The target is the cell division inhibitor from Verrucomicrobiota.

Target sequence: MNPNSFTYSSNIKVSPACAYNWHESKDALIKLMPKNLIDIIKYSSIADGNELHLEIKVFFGLFKINWIAKIENVIKEKEFSDLQIKGPFKFWHHRHAFIAAKSADECIMEDQINFILPGGLIINFLFKPLAIWNLKRMFKMRHIKLKNALENI

Starting binder: DEKRERDRRDLLLVLLFFAFNGLYYNPPGEPEARAVAAAALIGAILVARFGVGDDPNDYPNYREYYRRQ

Predicted starting complex, target first:
Amino acid sequence: MNPNSFTYSSNIKVSPACAYNWHESKDALIKLMPKNLIDIIKYSSIADGNELHLEIKVFFGLFKINWIAKIENVIKEKEFSDLQIKGPFKFWHHRHAFIAAKSADECIMEDQINFILPGGLIINFLFKPLAIWNLKRMFKMRHIKLKNALENI
Amino acid sequence: DEKRERDRRDLLLVLLFFAFNGLYYNPPGEPEARAVAAAALIGAILVARFGVGDDPNDYPNYREYYRRQ
């Protein structure tokens, strides 16, 4: 089965290096994640083999998801990826790319996600539109938050 | 059966994550955010009530496969 694919891109008025380096801080991670939903259990810098451990609290804390990702495919100031190594997806790979725009003071931020839902081919076919709709909303808001943090220091 | 019940549980967790991520991650009062969350909750209820079917295909090791790409 091929993974479901999702891509979201937007422009930001900072250099690719600036946008990439902002993601190096724990403060960036905290700003991008809803506090009522996600606790950061373990954070490491963006380097191949480092891990990010999250606790996701759904249904007002009645259910907790331990999500662990491994950082990979790091190209400094250009891209990095996180691969789920523990969590409820059958597969989850998220590529962050920071692509040069028309000028050195602009960046195209691109998020590429490949994922497989648990439950097999039929479940993935039926729930893919809902998953894509959720991801589009999530990354739209994530990009707005990131632009506000970087363009209006 | 154990695999099917694990898949059901994991799918429920994913759908609940989508629902509450939509509610917490968007500005208050945005109607589309509530619609996305409602759709995810309805999906979770349907999965809880009807379960997931048998998975006729075995998933390959996507972690190792995609690392080699």

None of these binders has been made or assayed, so every structure and outcome is computed rather than measured.

## Step 1: A39L/V47L

What happens when two side chains in the binder's second helix grow, through A39L/V47L?

Prediction: The variant is a far poorer predicted binder. Originally, A39 grazes target L130 and W133, and V47 rests against target F127. The variant cannot be placed reliably, so its contacts offer no explanation. The starting design remains the parent, the best so far.

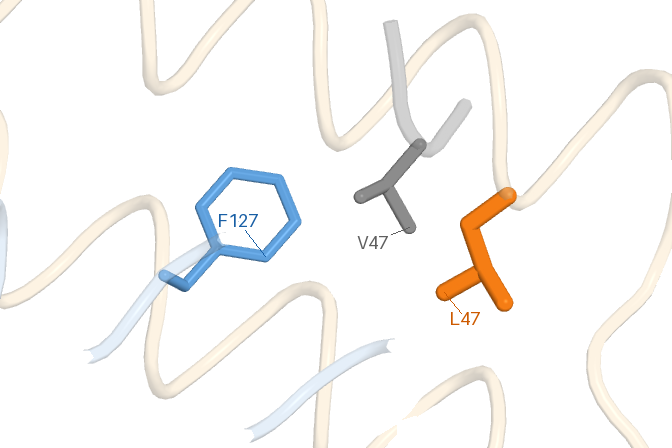
V47L beside target F127, with the old side chain gray, the new one orange and target residues blue. These views use one predicted model apiece and draw its polar contacts as dashes; the text follows the consensus of the predictions, so the two can differ.

## Step 2: F18Q/A40Q

How does the interface respond to two glutamines, F18Q/A40Q?

Prediction: They give a poorer predicted binder, and the parent stays. Binder F18 lies against target F89, A131 and N134. Q18 keeps A131 and makes a backbone hydrogen bond with N134, but loses F89, while Q40 gains packing against target L130. The lost aromatic contact may be the cost, though neither substitution is tested alone.

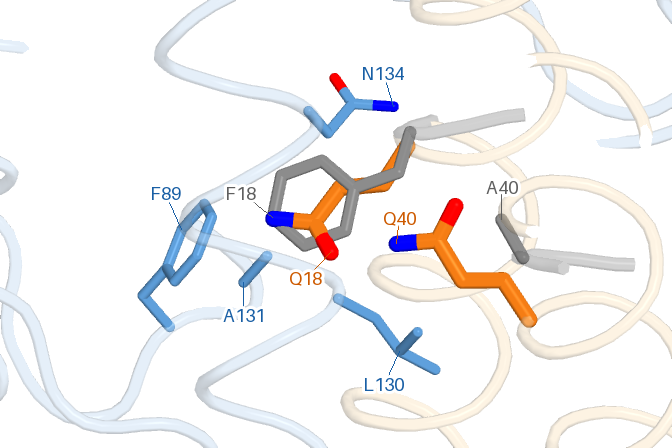
F18Q/A40Q among target F89, L130, A131 and N134.

## Step 3: L11F/Y59T/Y62V

What if L11F/Y59T/Y62V adds one aromatic ring and removes two?

Prediction: The result, a much poorer predicted binder, is set aside. In the parent, L11 meets target P118 and I123, Y59 meets target M1, and Y62 covers target F91 and I116. Crowding or lost ring packing could be responsible, but there is no dependable pose to show which.

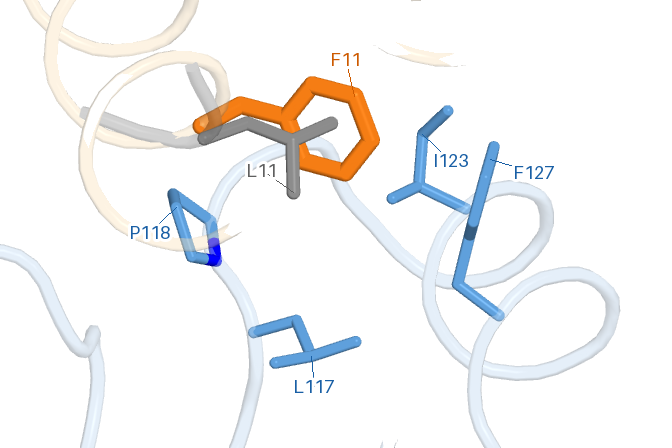
L11F near target L117, P118, I123 and F127.

## Step 4: A39L

What does A39L do on its own?

Prediction: Predicted binding is about unchanged, and the parent keeps alanine. Leucine likewise only brushes target L130 and W133. The large loss in step 1 therefore probably comes from V47L, alone or in combination with A39L.

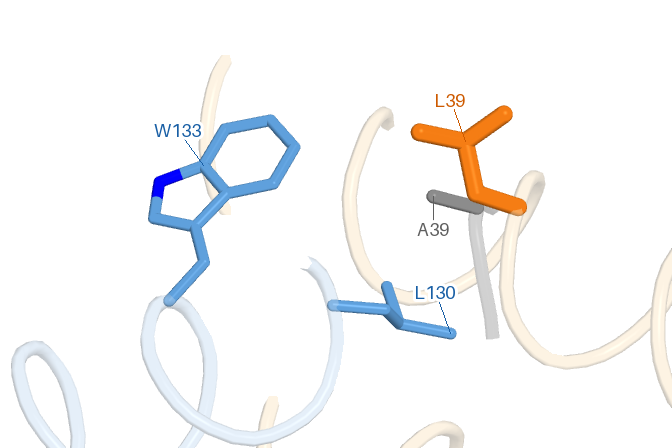
A39L beside target L130 and W133.

## Step 5: L15Y/N21M

How does L15Y/N21M, in the binder's first helix, compare?

Prediction: It is a far poorer predicted binder and is dropped. The parent's L15 contacts target F127, and its N21 lies against target L37 and M138. Methionine might seem suited to those nonpolar neighbours, but it arrives with a bulky tyrosine, and the pose is too uncertain to separate their effects.

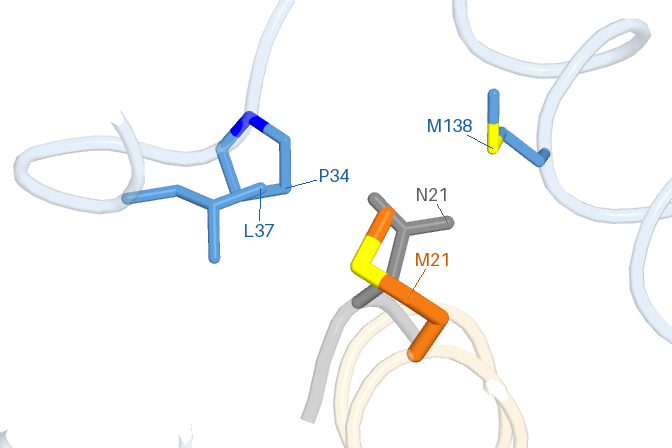
N21M near target P34, L37 and M138.

## Step 6: D10G/L15H/L16I

Where does D10G/L15H/L16I, in the same helix, leave the design?

Prediction: This too is a much poorer predicted binder, so the parent stands. Binder D10 originally touches target P88 and P118, while L15 and L16 meet target F127 and V58, respectively. No reliable pose emerges. Glycine may loosen the helix, and histidine may be too polar for its partner.

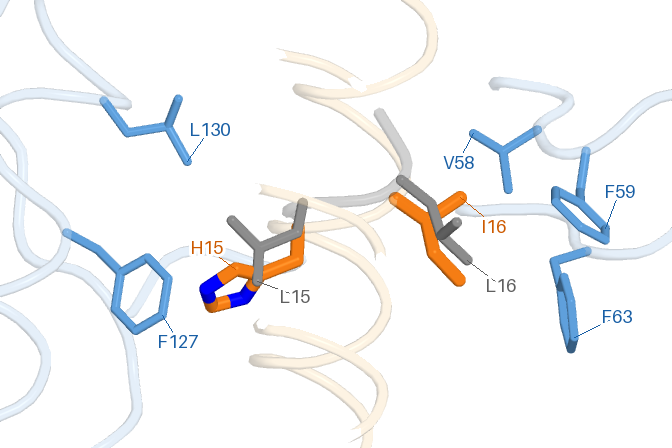
L15H/L16I with target V58, F59, F63, F127 and L130.

## Step 7: F20V/Y66V/R67K

What follows when F20V/Y66V/R67K trades two rings for valines and one basic residue for another?

Prediction: A poorer predicted binder follows, and it is not kept. Binder F20 spans target V58, F59 and F60, whereas valine reaches L37 and V58. Binder position 66 loses target F91, and position 67 has no lasting contact either way. Reduced aromatic packing is a plausible cause.

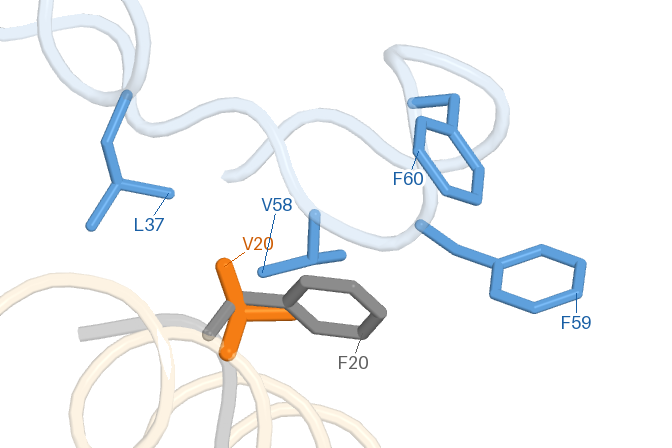
F20V against target L37, V58, F59 and F60.

## Step 8: L12F/G22A

Does L12F/G22A matter, given that neither binder position has a steady partner on the target?

Prediction: Yes, this is a better predicted binder, and it becomes the parent. Binder F12 now reaches target F63, as does its neighbour L13, and A22 makes a backbone hydrogen bond with target N134. Binder F20 meanwhile leaves target F59 and F60 for L37. Both the new aromatic contact and alanine's preference for helices may contribute.

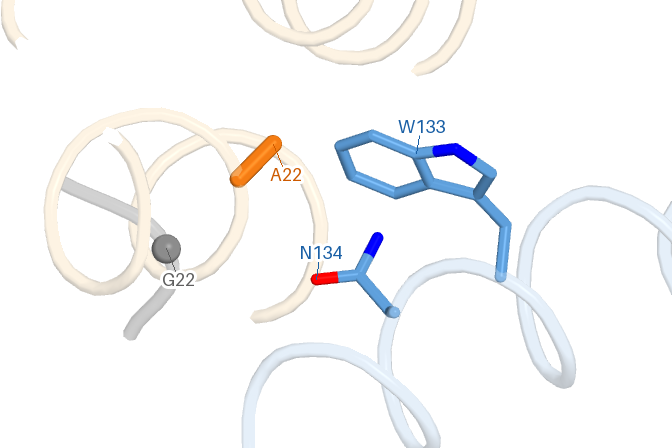
G22A beside target W133 and N134.

## Step 9: A22K/A33I

What comes of enlarging two alanines with A22K/A33I?

Prediction: The pair makes a far poorer predicted binder, and both alanines stay. K22 loses the backbone hydrogen bond with target N134 and skirts target R137, against which I33 now packs. Binder Y25 loses its own contact with R137. A positive charge so near this arginine may be unfavorable, though its effect is not isolated.

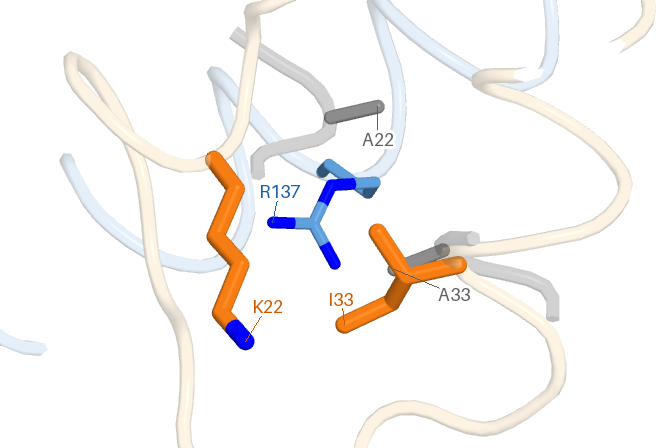
A22K/A33I near target R137, with the old binder laid onto the new pose.

## Step 10: Y62F

How much changes when Y62F removes a hydroxyl group?

Prediction: The variant is a comparable predicted binder, and tyrosine is retained. The hydrogen bond to the backbone of target M1 disappears, but the ring still covers target F91 and I116 and adds P3. This suggests that the ring matters more than its hydroxyl.

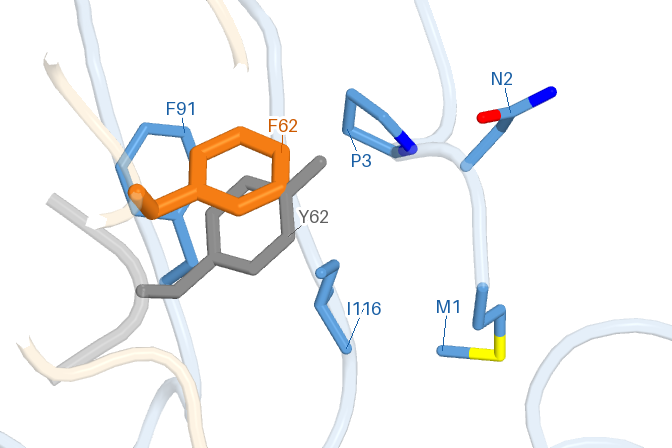
Y62F among target M1, N2, P3, F91 and I116.

## Step 11: N26D/D55P

What do the loop substitutions N26D/D55P bring?

Prediction: They yield a poorer predicted binder and are left behind. D26 turns a hydrogen bond with target R137 into a salt bridge, while P55 only skims target G120, where aspartate packed. The pose shifts, and binder F18 loses target L130. Proline may distort its loop, offsetting any benefit from the charge pair.

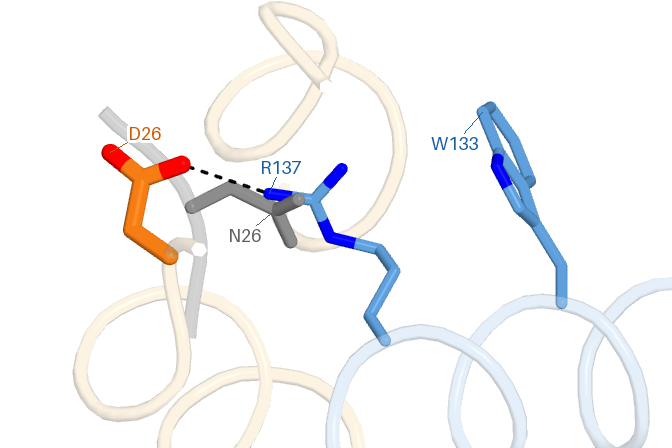
N26D beside target W133 and R137.

## Step 12: L15E/R63M

What if L15E/R63M adds a charge in one helix and removes one from another?

Prediction: The parent holds, as the variant is a poorer predicted binder. E15 still touches target F127, but M63 has less contact with target L83 than arginine did. The binder shifts, and its F18 loses target L117 and L130. A carboxylate beside a nonpolar ring probably pays a price for shedding water.

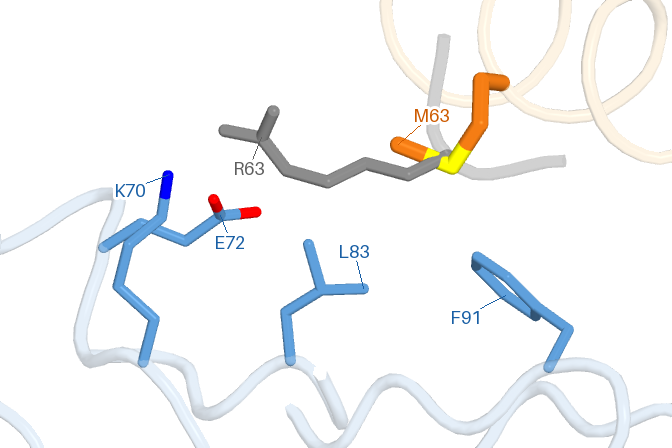
R63M near target K70, E72, L83 and F91.

## Step 13: F20Q

How does a polar amide compare with an aromatic ring in F20Q?

Prediction: Glutamine makes a better predicted binder and is carried forward. It keeps the contact with target L37, adds V58, and hydrogen-bonds to the backbone of target K57 and F59. Those bonds probably explain the gain: even a hydrophobic stretch has polar backbone groups, which neither a phenylalanine nor a valine side chain can satisfy.

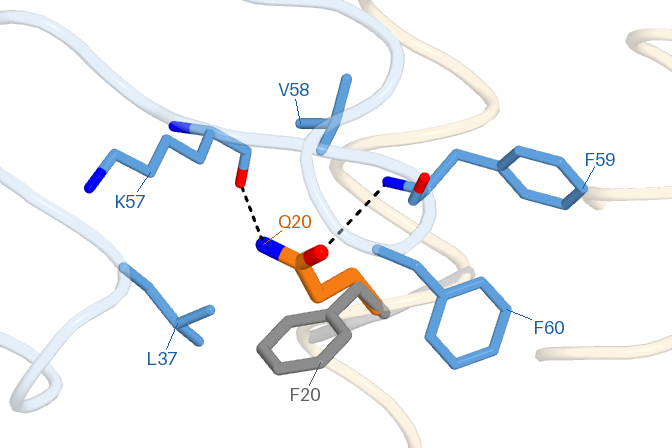
F20Q with target L37, K57, V58, F59 and F60.

## Step 14: N26Q/E30K/A39M

What is the effect of N26Q/E30K/A39M, which includes a charge reversal?

Prediction: This combination is a poorer predicted binder and is discarded. Target R137 loses its hydrogen bond with binder position 26 and its salt bridges with positions 30 and 32. M39, like alanine, hardly reaches target L130. Dismantling the network around the arginine is the likeliest cause.

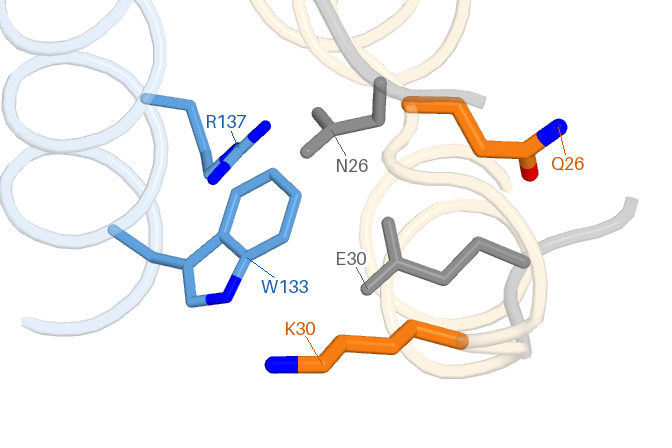
N26Q/E30K near target W133 and R137.

## Step 15: D10N/Y65W

Does neutralizing an acid and enlarging a ring, as in D10N/Y65W, make a difference?

Prediction: Hardly any, since the two designs are about equal as predicted binders, and the parent is kept. N10 still sits against target P88 and P118, and W65 takes over tyrosine's contact with target P3. The charge at binder position 10 appears dispensable.

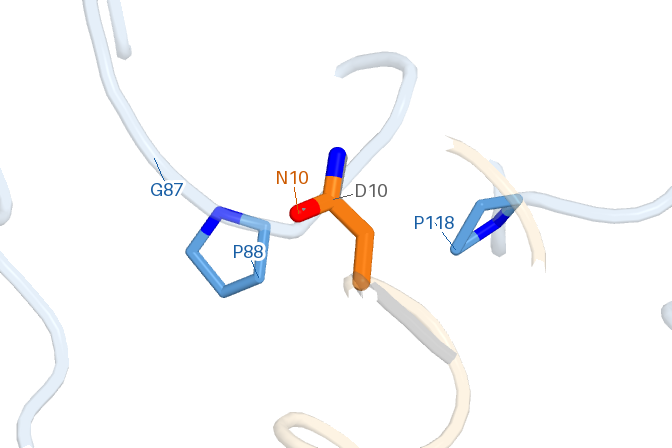
D10N beside target G87, P88 and P118.

## Step 16: N26S/E30D/G53P

How do two shorter side chains and a proline, N26S/E30D/G53P, play out in the binder's loops?

Prediction: Together they give a better predicted binder, the new parent. S26 preserves the hydrogen bond to target R137, and D30 preserves the salt bridge. P53 packs against target I123, whereas glycine only grazed G119, and binder A22 gains target W133. Added packing and less flexible loops may both help, but no single substitution can be credited.

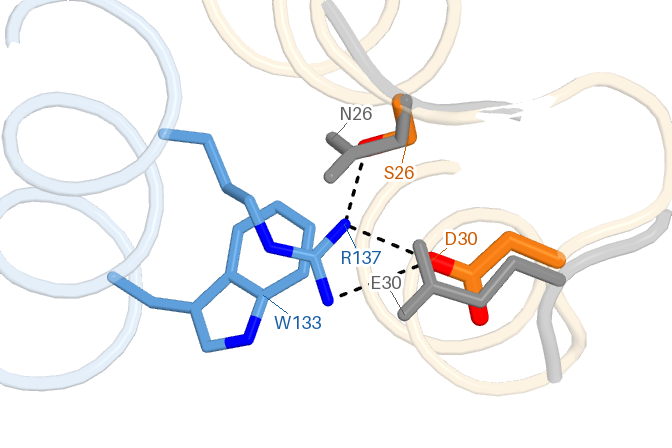
N26S/E30D with target W133 and R137.

## Step 17: A22F/Y59Q

What happens when A22F/Y59Q adds a ring at one site and removes one at another?

Prediction: The variant is a poorer predicted binder and is not adopted. F22 extends alanine's contact with target W133 to L130 and N134, but binder E32 loses its hydrogen bond to W133. Q59 gives up tyrosine's packing against target M1, K90 and I116. These losses may outweigh what the new ring adds.

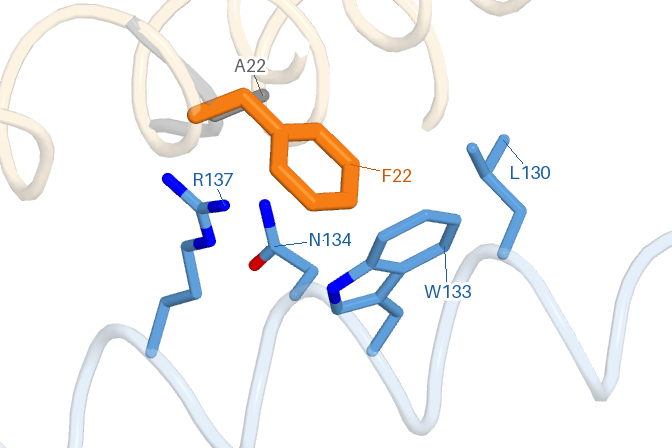
A22F among target L130, W133, N134 and R137.

## What this target wants from a binder

The best design overall carries L12F/F20Q/G22A/N26S/E30D/G53P. It is a far better predicted binder than the start, and its interface is modelled with confidence.

Final binder: DEKRERDRRDLFLVLLFFAQNALYYSPPGDPEARAVAAAALIGAILVARFGVPDDPNDYPNYREYYRRQ

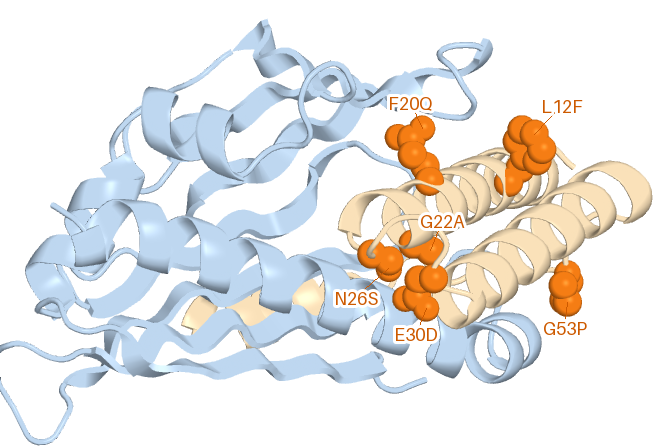
The final complex, with the target pale blue, the binder pale orange and side chains that differ from the start as orange spheres.

The predictions favor a largely hydrophobic first helix, with binder L11 against target P118 and I123, F12 against F63, L15 against F127, and F18 against F89 and its neighbours. Position 20 does best with glutamine, which can bond to the target's backbone, and position 22 with a small alanine.

Around target R137, they favor a short hydrogen-bonding side chain at binder position 26 and acids at 30 and 32. Further along the binder, proline at 53 and aromatic rings at 59, 62 and 66 supply packing.

The predictions argue against positive charge near target R137, polar replacements for binder L15 or F18, removal of those later rings, and leucine at binder position 47. These cautions are inferred from combined substitutions, so each is less certain than the case for Q20.